Researcher: The target is an ArpU family phage transcriptional regulator from Bacillota, possibly just one domain of it: MRLFEIDEYTLPPFDHVNWQKTKELVGVFLSAFKVNRERVGMSVYPNLTQDCTLVVSIDPIKEKWKEGILLSNYEENYMKTEQCFIHAFTAIMHPYRPEVTERRRRVFFYRYLYGLPVPLVSERINYQKNIIVDDSKMAMMQFALALDLLVLE

The starting design is a 67-residue minibinder: MKEFIEQLIEAADELIKRFSKKHLSSRETRRIRRYFRRKIEQSKSEEEAEEVMVDAFNYLMNIIFSQ

Backbone model:
């Protein structure tokens, strides 16, 4: 049995996705994620490893929460959008090709967190533009689905 | 400014509709939609409207993650 068929059954076809509205809703989440990080003094962009996993660093707000110290409203919002982002970013994956997982996550990171256009991402990671476009669509669909933000036609 | 406000209102409506399926009654959904729509419409700048939208998203996410 081919694993591609399993993937096709678990994800909607590209032509059933309302890309404009999906990108709008994910954009709202990413704006909230960045604002929530900035409000607590964190870097707007999370750090990635070479394998495109999120760097788990010492997080003073997470340490406050573990110790039972009361969090401010800003700190609570930060923790929640962090949890959502980690969950959704981790959902960007290929089930058995880790190099595709890495590429999709890097494309998502450059395209939608840094806001780089396809030609610049193509040049930066040395893949053809059509691959960047396909990765962008697949990563956006996986990320949006994980947050229940995927809008269908 | 008008297009931006209209886009934010549409996004807010869509977010609230999605959360209402699992977490809110129909009446609660309409009340929250009306509240955030009004606050976005009353915003004096694009920056203020975006802050309302961030607040709306944080409010809805608190509902989801309290489950």
């Amino acid at each position: 049995m081919r694993l591609f068929e399993i993937d096709e059954y678990t994800l909607p076809p590209f032509d059933h996705v309302n890309w404009q509205k999906t990108k709008e809703l994910v954009g709202v989440f990413l704006s909230a994620f960045k604002v929530n990080r900035e409000r607590v003094g964190m870097s707007v962009y999370p750090n990635l490893t070479q394998d495109c996993t999120l760097v788990v660093s010492i997080d003073p707000i997470k340490e406050k929460w573990k110790e039972g110290i009361l969090l401010s409203n800003y700190e609570e919002n930060y923790m929640k959008t962090e949890q959502c982002f980690i969950h959704a970013f981790t959902a960007i994956m290929h089930p058995y090709r880790p190099e595709v997982t890495e590429r999709r996550r890097r494309v998502f990171f450059y395209r939608y967190l840094y806001g780089l256009p396809v030609p610049l991402v193509s040049e930066r990671i040395n893949y053809q533009k059509n691959i960047i476009v396909d990765d962008s669509k697949m990563a956006m669909m996986q990320f949006a689905l994980a947050l229940d933000l995927l809008v269908l036609e | 400014m008008k297009e931006f406000i209209e886009q934010l209102i549409e996004a807010a409506d869509e977010l609230i509709k999605r959360f209402s399926k699992k977490h809110l009654s129909s009446r609660e959904t309409r009340r929250i939609r009306r509240y955030f729509r009004r606050k976005i419409e009353q915003s004096k700048s694009e920056e203020e409207a975006e802050e309302v939208m961030v607040d709306a998203f944080n409010y809805l996410m608190n509902i989801i993650f309290s489950q």

Where do they meet?

Modeller: Binder helices 1 and 3 cover a helical target surface that includes L25, V28, F29, A32, V35 and C84, with polar contacts to target N36, K80 and the loop around D148. All structures and changes in binding here are computed, not measured. Each variant alters the binder and is compared with the parent, the best design so far.

Researcher: What does R18T+N58L do?

Modeller: R18, in helix 1, forms a salt bridge with target D148, hydrogen bonds to the backbone of D148 and L150, and rests against L149. N58, in helix 3, hydrogen bonds to target N36 and touches N77. The pair is predicted to impair binding, and the binder cannot be placed reliably. Threonine probably lacks the reach and leucine's side chain cannot hydrogen bond, but their effects are not separable.

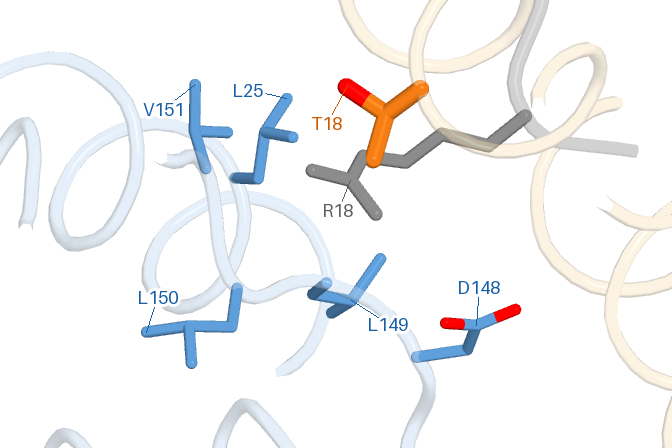
R18T near target D148, L149 and L150, with the old side chain gray, the new one orange and target residues blue. Throughout, dashed lines are the polar contacts of just the one model drawn; some don't hold up in repeat predictions, and the text doesn't count them.

Researcher: And D55Q?

Modeller: D55, in helix 3, only grazes target R39. Predicted affinity falls, with no dependable pose. Losing a negative charge near that arginine may be the cost.

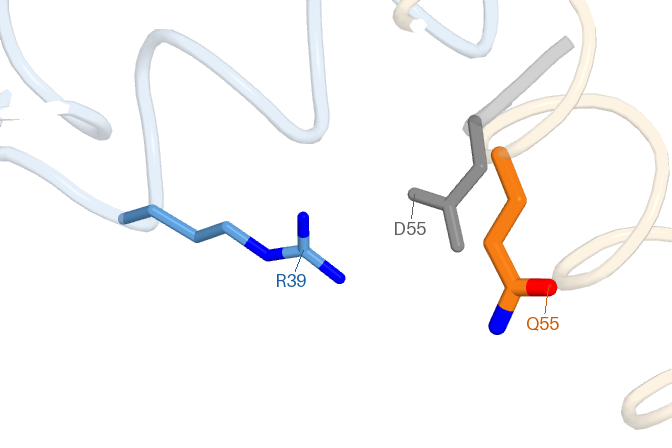
D55Q beside target R39.

Researcher: What about lysine there, D55K?

Modeller: This reverses the charge by target R39. The calculation disfavors it and leaves the placement uncertain. Both replacements fit a preference for an acid here, however light the contact.

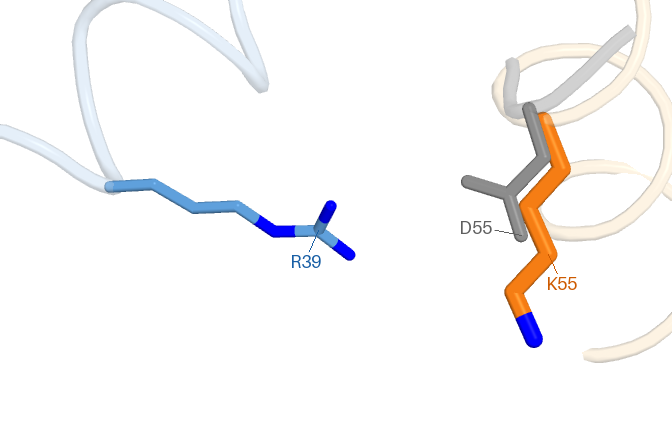
D55K beside target R39.

Researcher: How does K22G+N58F fare?

Modeller: K22, in a binder loop, brushes target D148, while N58 contacts target N36 and N77. Predicted affinity falls sharply, and no trustworthy complex emerges. Phenylalanine may crowd a polar spot, and glycine may loosen the loop.

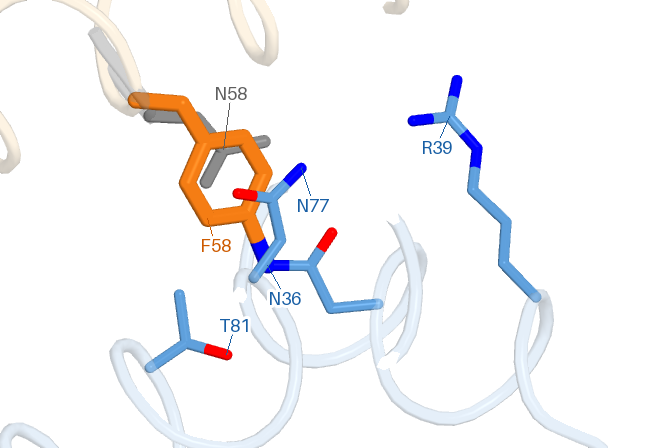
N58F with target N36, R39, N77 and T81.

Researcher: What about E51R+V54E, both in helix 3?

Modeller: E51 skims target R39, and V54 sits against target A32 and V35. The variant is strongly disfavored by the calculation, with no settled pose. Plausibly, arginine repels R39 and glutamate is poorly suited to a nonpolar patch.

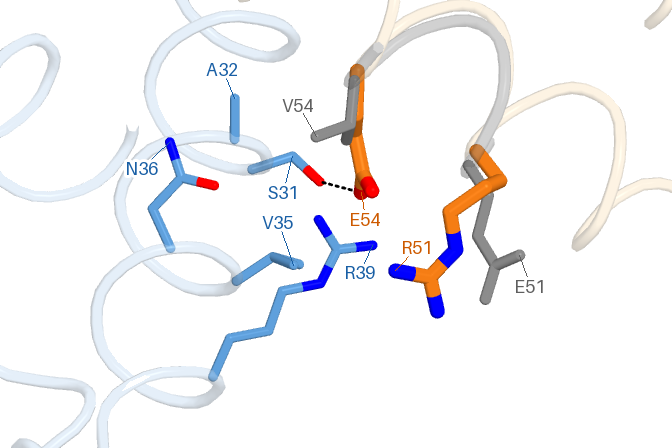
V54E and E51R with target S31, A32, V35 and R39.

Researcher: And R18F+V54I?

Modeller: R18 holds the target's D148 loop, and V54 meets target A32 and V35. Together these replacements are predicted to impair binding, and the arrangement is unresolved. Phenylalanine cannot make arginine's polar bonds, and isoleucine may be too bulky.

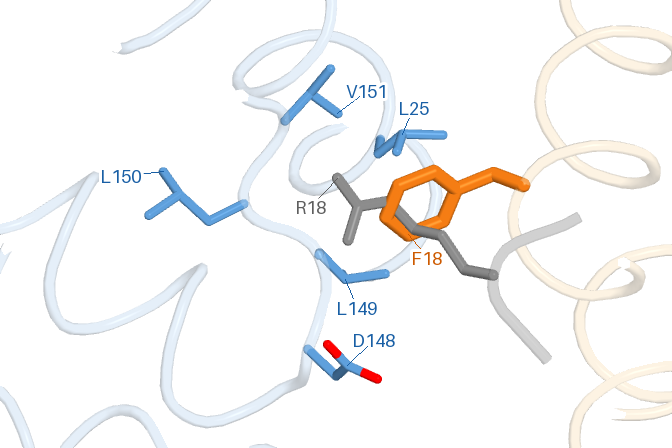
R18F near target D148, L149 and L150.

Researcher: What happens with E14D+N62D?

Modeller: E14, in helix 1, lies against target L25, and N62, in helix 3, hydrogen bonds to target K80. Predicted affinity falls, without a reliable structure to explain it. The shorter D14 might lose L25, but either replacement could be responsible.

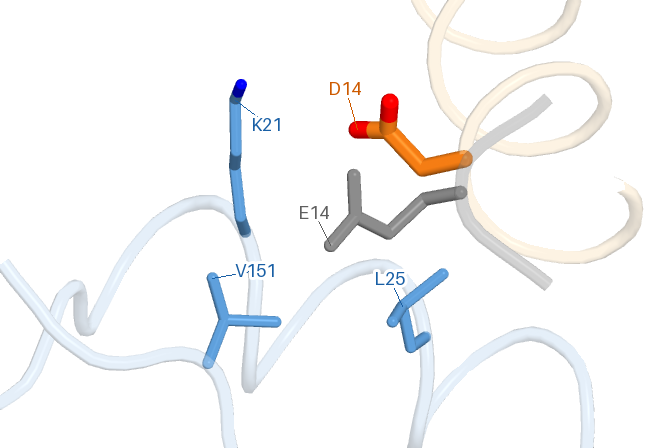
E14D with target K21, L25 and V151.

Researcher: How about Q7H+A11F in helix 1?

Modeller: Q7 has a faint contact with target E24, as A11 does with target L25 and V28. The calculation disfavors the pair and gives no firm placement. There may be too little room for a ring at position 11.

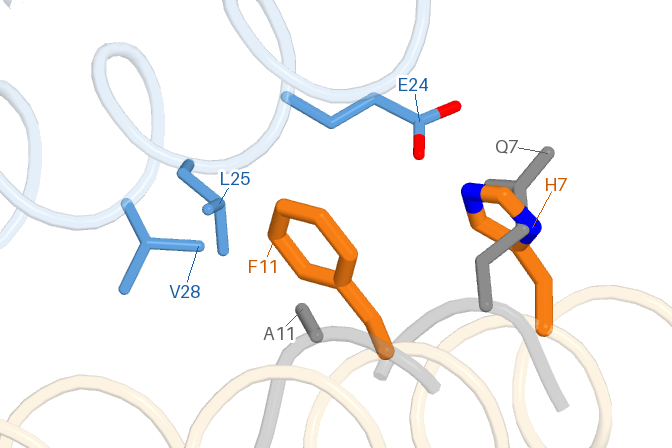
A11F and Q7H with target E24, L25 and V28.

Researcher: And M61S+N62W?

Modeller: M61, in helix 3, leans on target C84, and N62 bonds to target K80. A large loss of affinity is predicted, with the pose in doubt. Serine offers little nonpolar surface, and tryptophan puts bulk where a small polar partner was, so both may contribute.

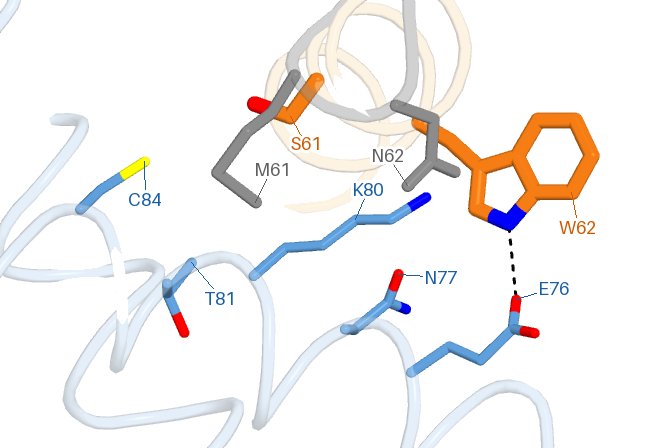
N62W and M61S with target N77, K80, T81 and C84.

Researcher: What does R18A+F65Y give?

Modeller: R18 ties into the target's D148 loop, and F65, late in helix 3, touches target C84. The variant is predicted to impair binding and has no credible pose. Alanine cannot supply arginine's bonds, a likely cost, although R18 is not changed alone.

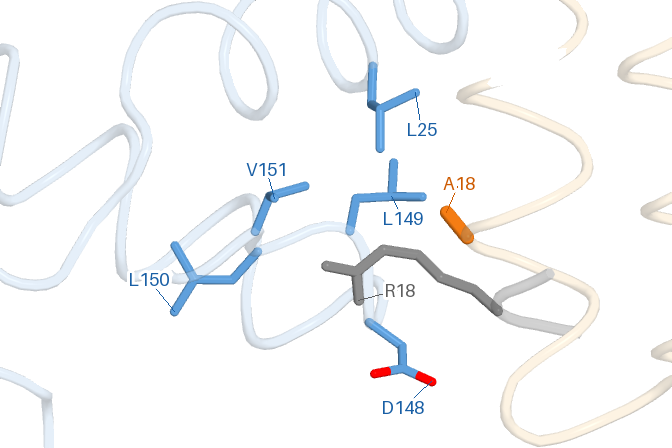
R18A near target D148, L149 and L150.

Researcher: What about Q7E+E51L?

Modeller: Q7 and E51 make only marginal contact, with target E24 and R39 respectively. Predicted affinity rises, and this becomes the parent. L51 settles against target V35, while E7 sits near the like charge of E24. Binder A11 gains contact with E24, and R18 loses target L149. The added nonpolar contact is a plausible reason, but neither replacement is isolated.

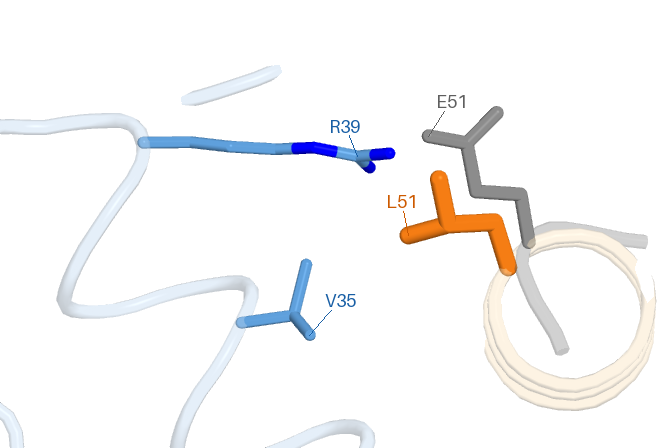
E51L with target V35 and R39.

Researcher: And N62D alone on this parent?

Modeller: N62 hydrogen bonds to target K80. The replacement is disfavored by the calculation, even though D62 forms a salt bridge with that lysine. The contacts do not explain the loss.

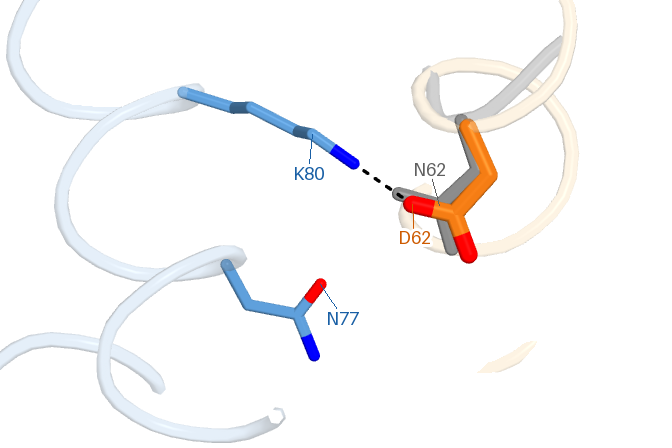
N62D with target N77 and K80.

Researcher: What about A56F+N62D?

Modeller: A56, in helix 3, has no consistent target contact, and N62 still bonds to target K80. This pair is predicted to improve binding, and both are carried forward. D62 again bridges to K80, while F56 makes no lasting contact with the target. Since N62D alone is disfavored, F56 appears to make the difference, perhaps through packing within the binder. It might still depend on D62.

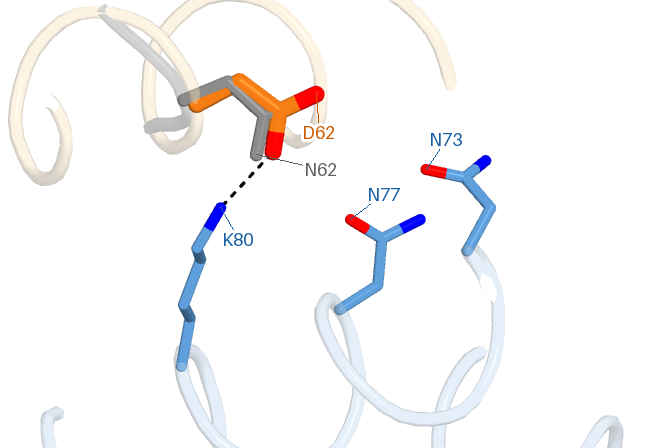
N62D with target N73, N77 and K80.

Researcher: How does V54I do by itself?

Modeller: V54 now nestles against target S31, A32 and V35. Predicted affinity drops steeply. Isoleucine keeps those partners, but binder F57 loses target A32. The extra carbon may wedge the helices apart, consistent with both earlier variants that enlarge this position.

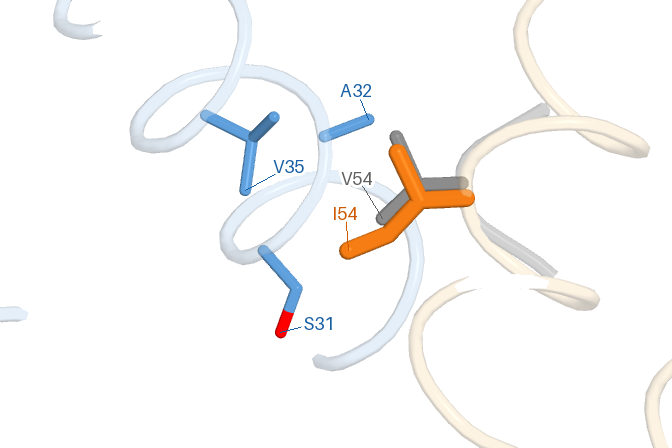
V54I with target S31, A32 and V35.

Researcher: And M53W+F65Q?

Modeller: M53, in helix 3, contacts target V28, and F65 now covers target K80 and C84. The calculation disfavors the pair. W53 keeps V28 and hydrogen bonds to its backbone, while Q65 keeps only K80. Binder E7, A11 and E50 gain contacts with target E24, V28 and S31 respectively, but binder L15, V54 and F57 lose target L25, S31 and V28. The gains seemingly fail to repay the disturbed nonpolar packing.

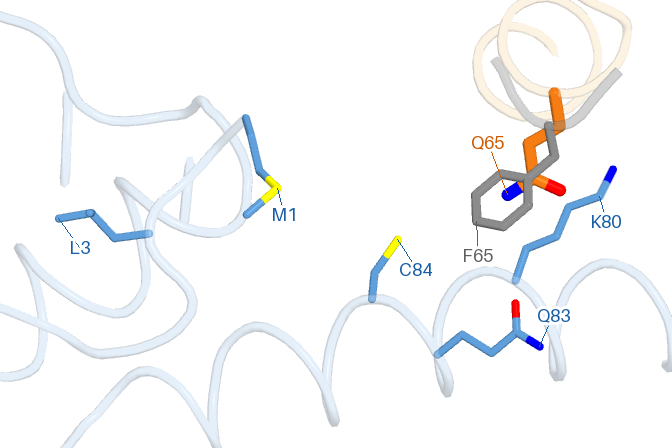
F65Q with target L3, K80, Q83 and C84.

Researcher: What does H23E do?

Modeller: H23 lies in a binder loop without a persistent target contact. Predicted binding is essentially unchanged, so the parent stays. Glutamate finds no regular partner either, which probably explains it.

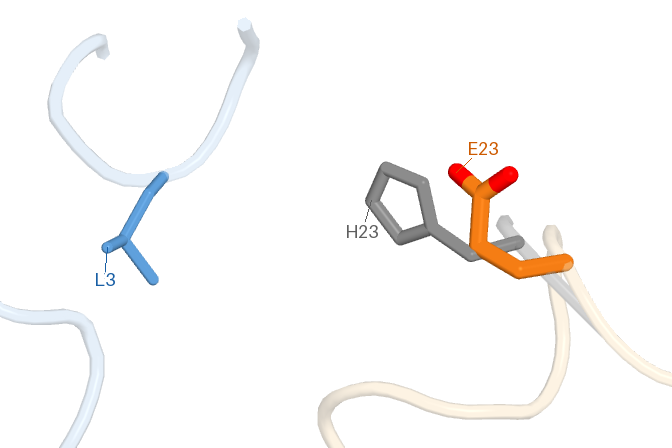
H23E near target L3.

Researcher: And F65Y alone?

Modeller: F65 lies across target K80 and C84. Predicted affinity holds about level, and phenylalanine is retained. Tyrosine keeps K80 but loses C84, so that contact seems dispensable here. This also points toward R18A in the earlier pair, though the parent differs.

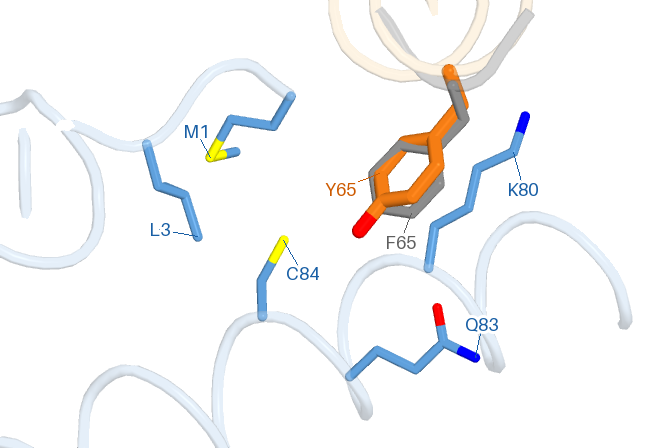
F65Y with target L3, K80, Q83 and C84.

Researcher: What about M61L?

Modeller: M61 now touches target K80, T81 and C84. Leucine is favored by the calculation and is kept. It contacts only K80, while binder F57 gains target L149. A more compact side chain that stays hydrophobic may let the helix seat better.

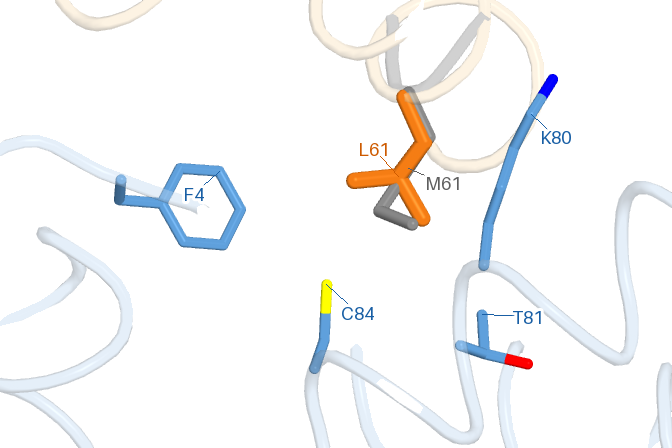
M61L with target F4, K80, T81 and C84.

Researcher: Which design is best overall?

Modeller: It carries Q7E+E51L+A56F+M61L+N62D and is predicted to bind far better than the start, with a confidently modelled interface: MKEFIEELIEAADELIKRFSKKHLSSRETRRIRRYFRRKIEQSKSEEEAELVMVDFFNYLLDIIFSQ

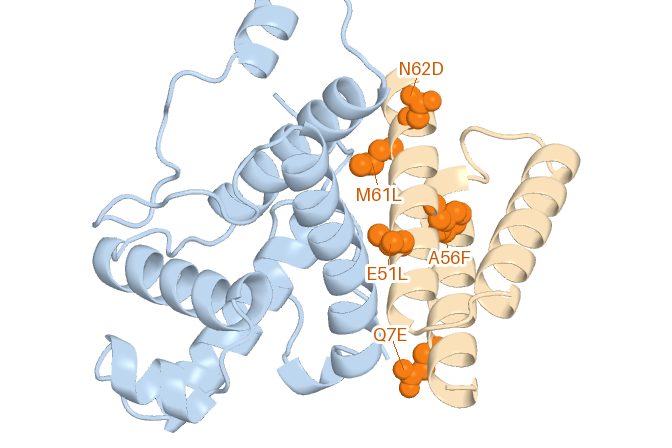
The final complex, with the target pale blue, the binder pale orange and side chains that differ from the start as orange spheres.

Researcher: So what does this target want from a binder?

Modeller: The predictions favor a closely fitted nonpolar core on helix 3: valine at 54 against target S31, A32 and V35, and leucine at 61 against target K80. Binder M53 and F57 cover target V28, with F57 also reaching F29 and L149, and L15 meets target L25. Position 65 accepts either phenylalanine or tyrosine. L51, against target V35, and F56, without direct contact, each arrive in a favored pair.

Around that core, they favor an acid at 55, which finally forms a salt bridge with target R39. They also support arginine at 18 for the target's D148 loop and asparagine at 58 for target N36, although those two are only replaced in pairs.

The calculations argue against enlarging position 54 or removing the charge at 55 and, less directly, against large rings at 11, 53, 58 or 62 or serine at 61. A new salt bridge alone is no guarantee: D62 pairs with target K80, but ends up near the like charge of target E76 and is favored only alongside F56.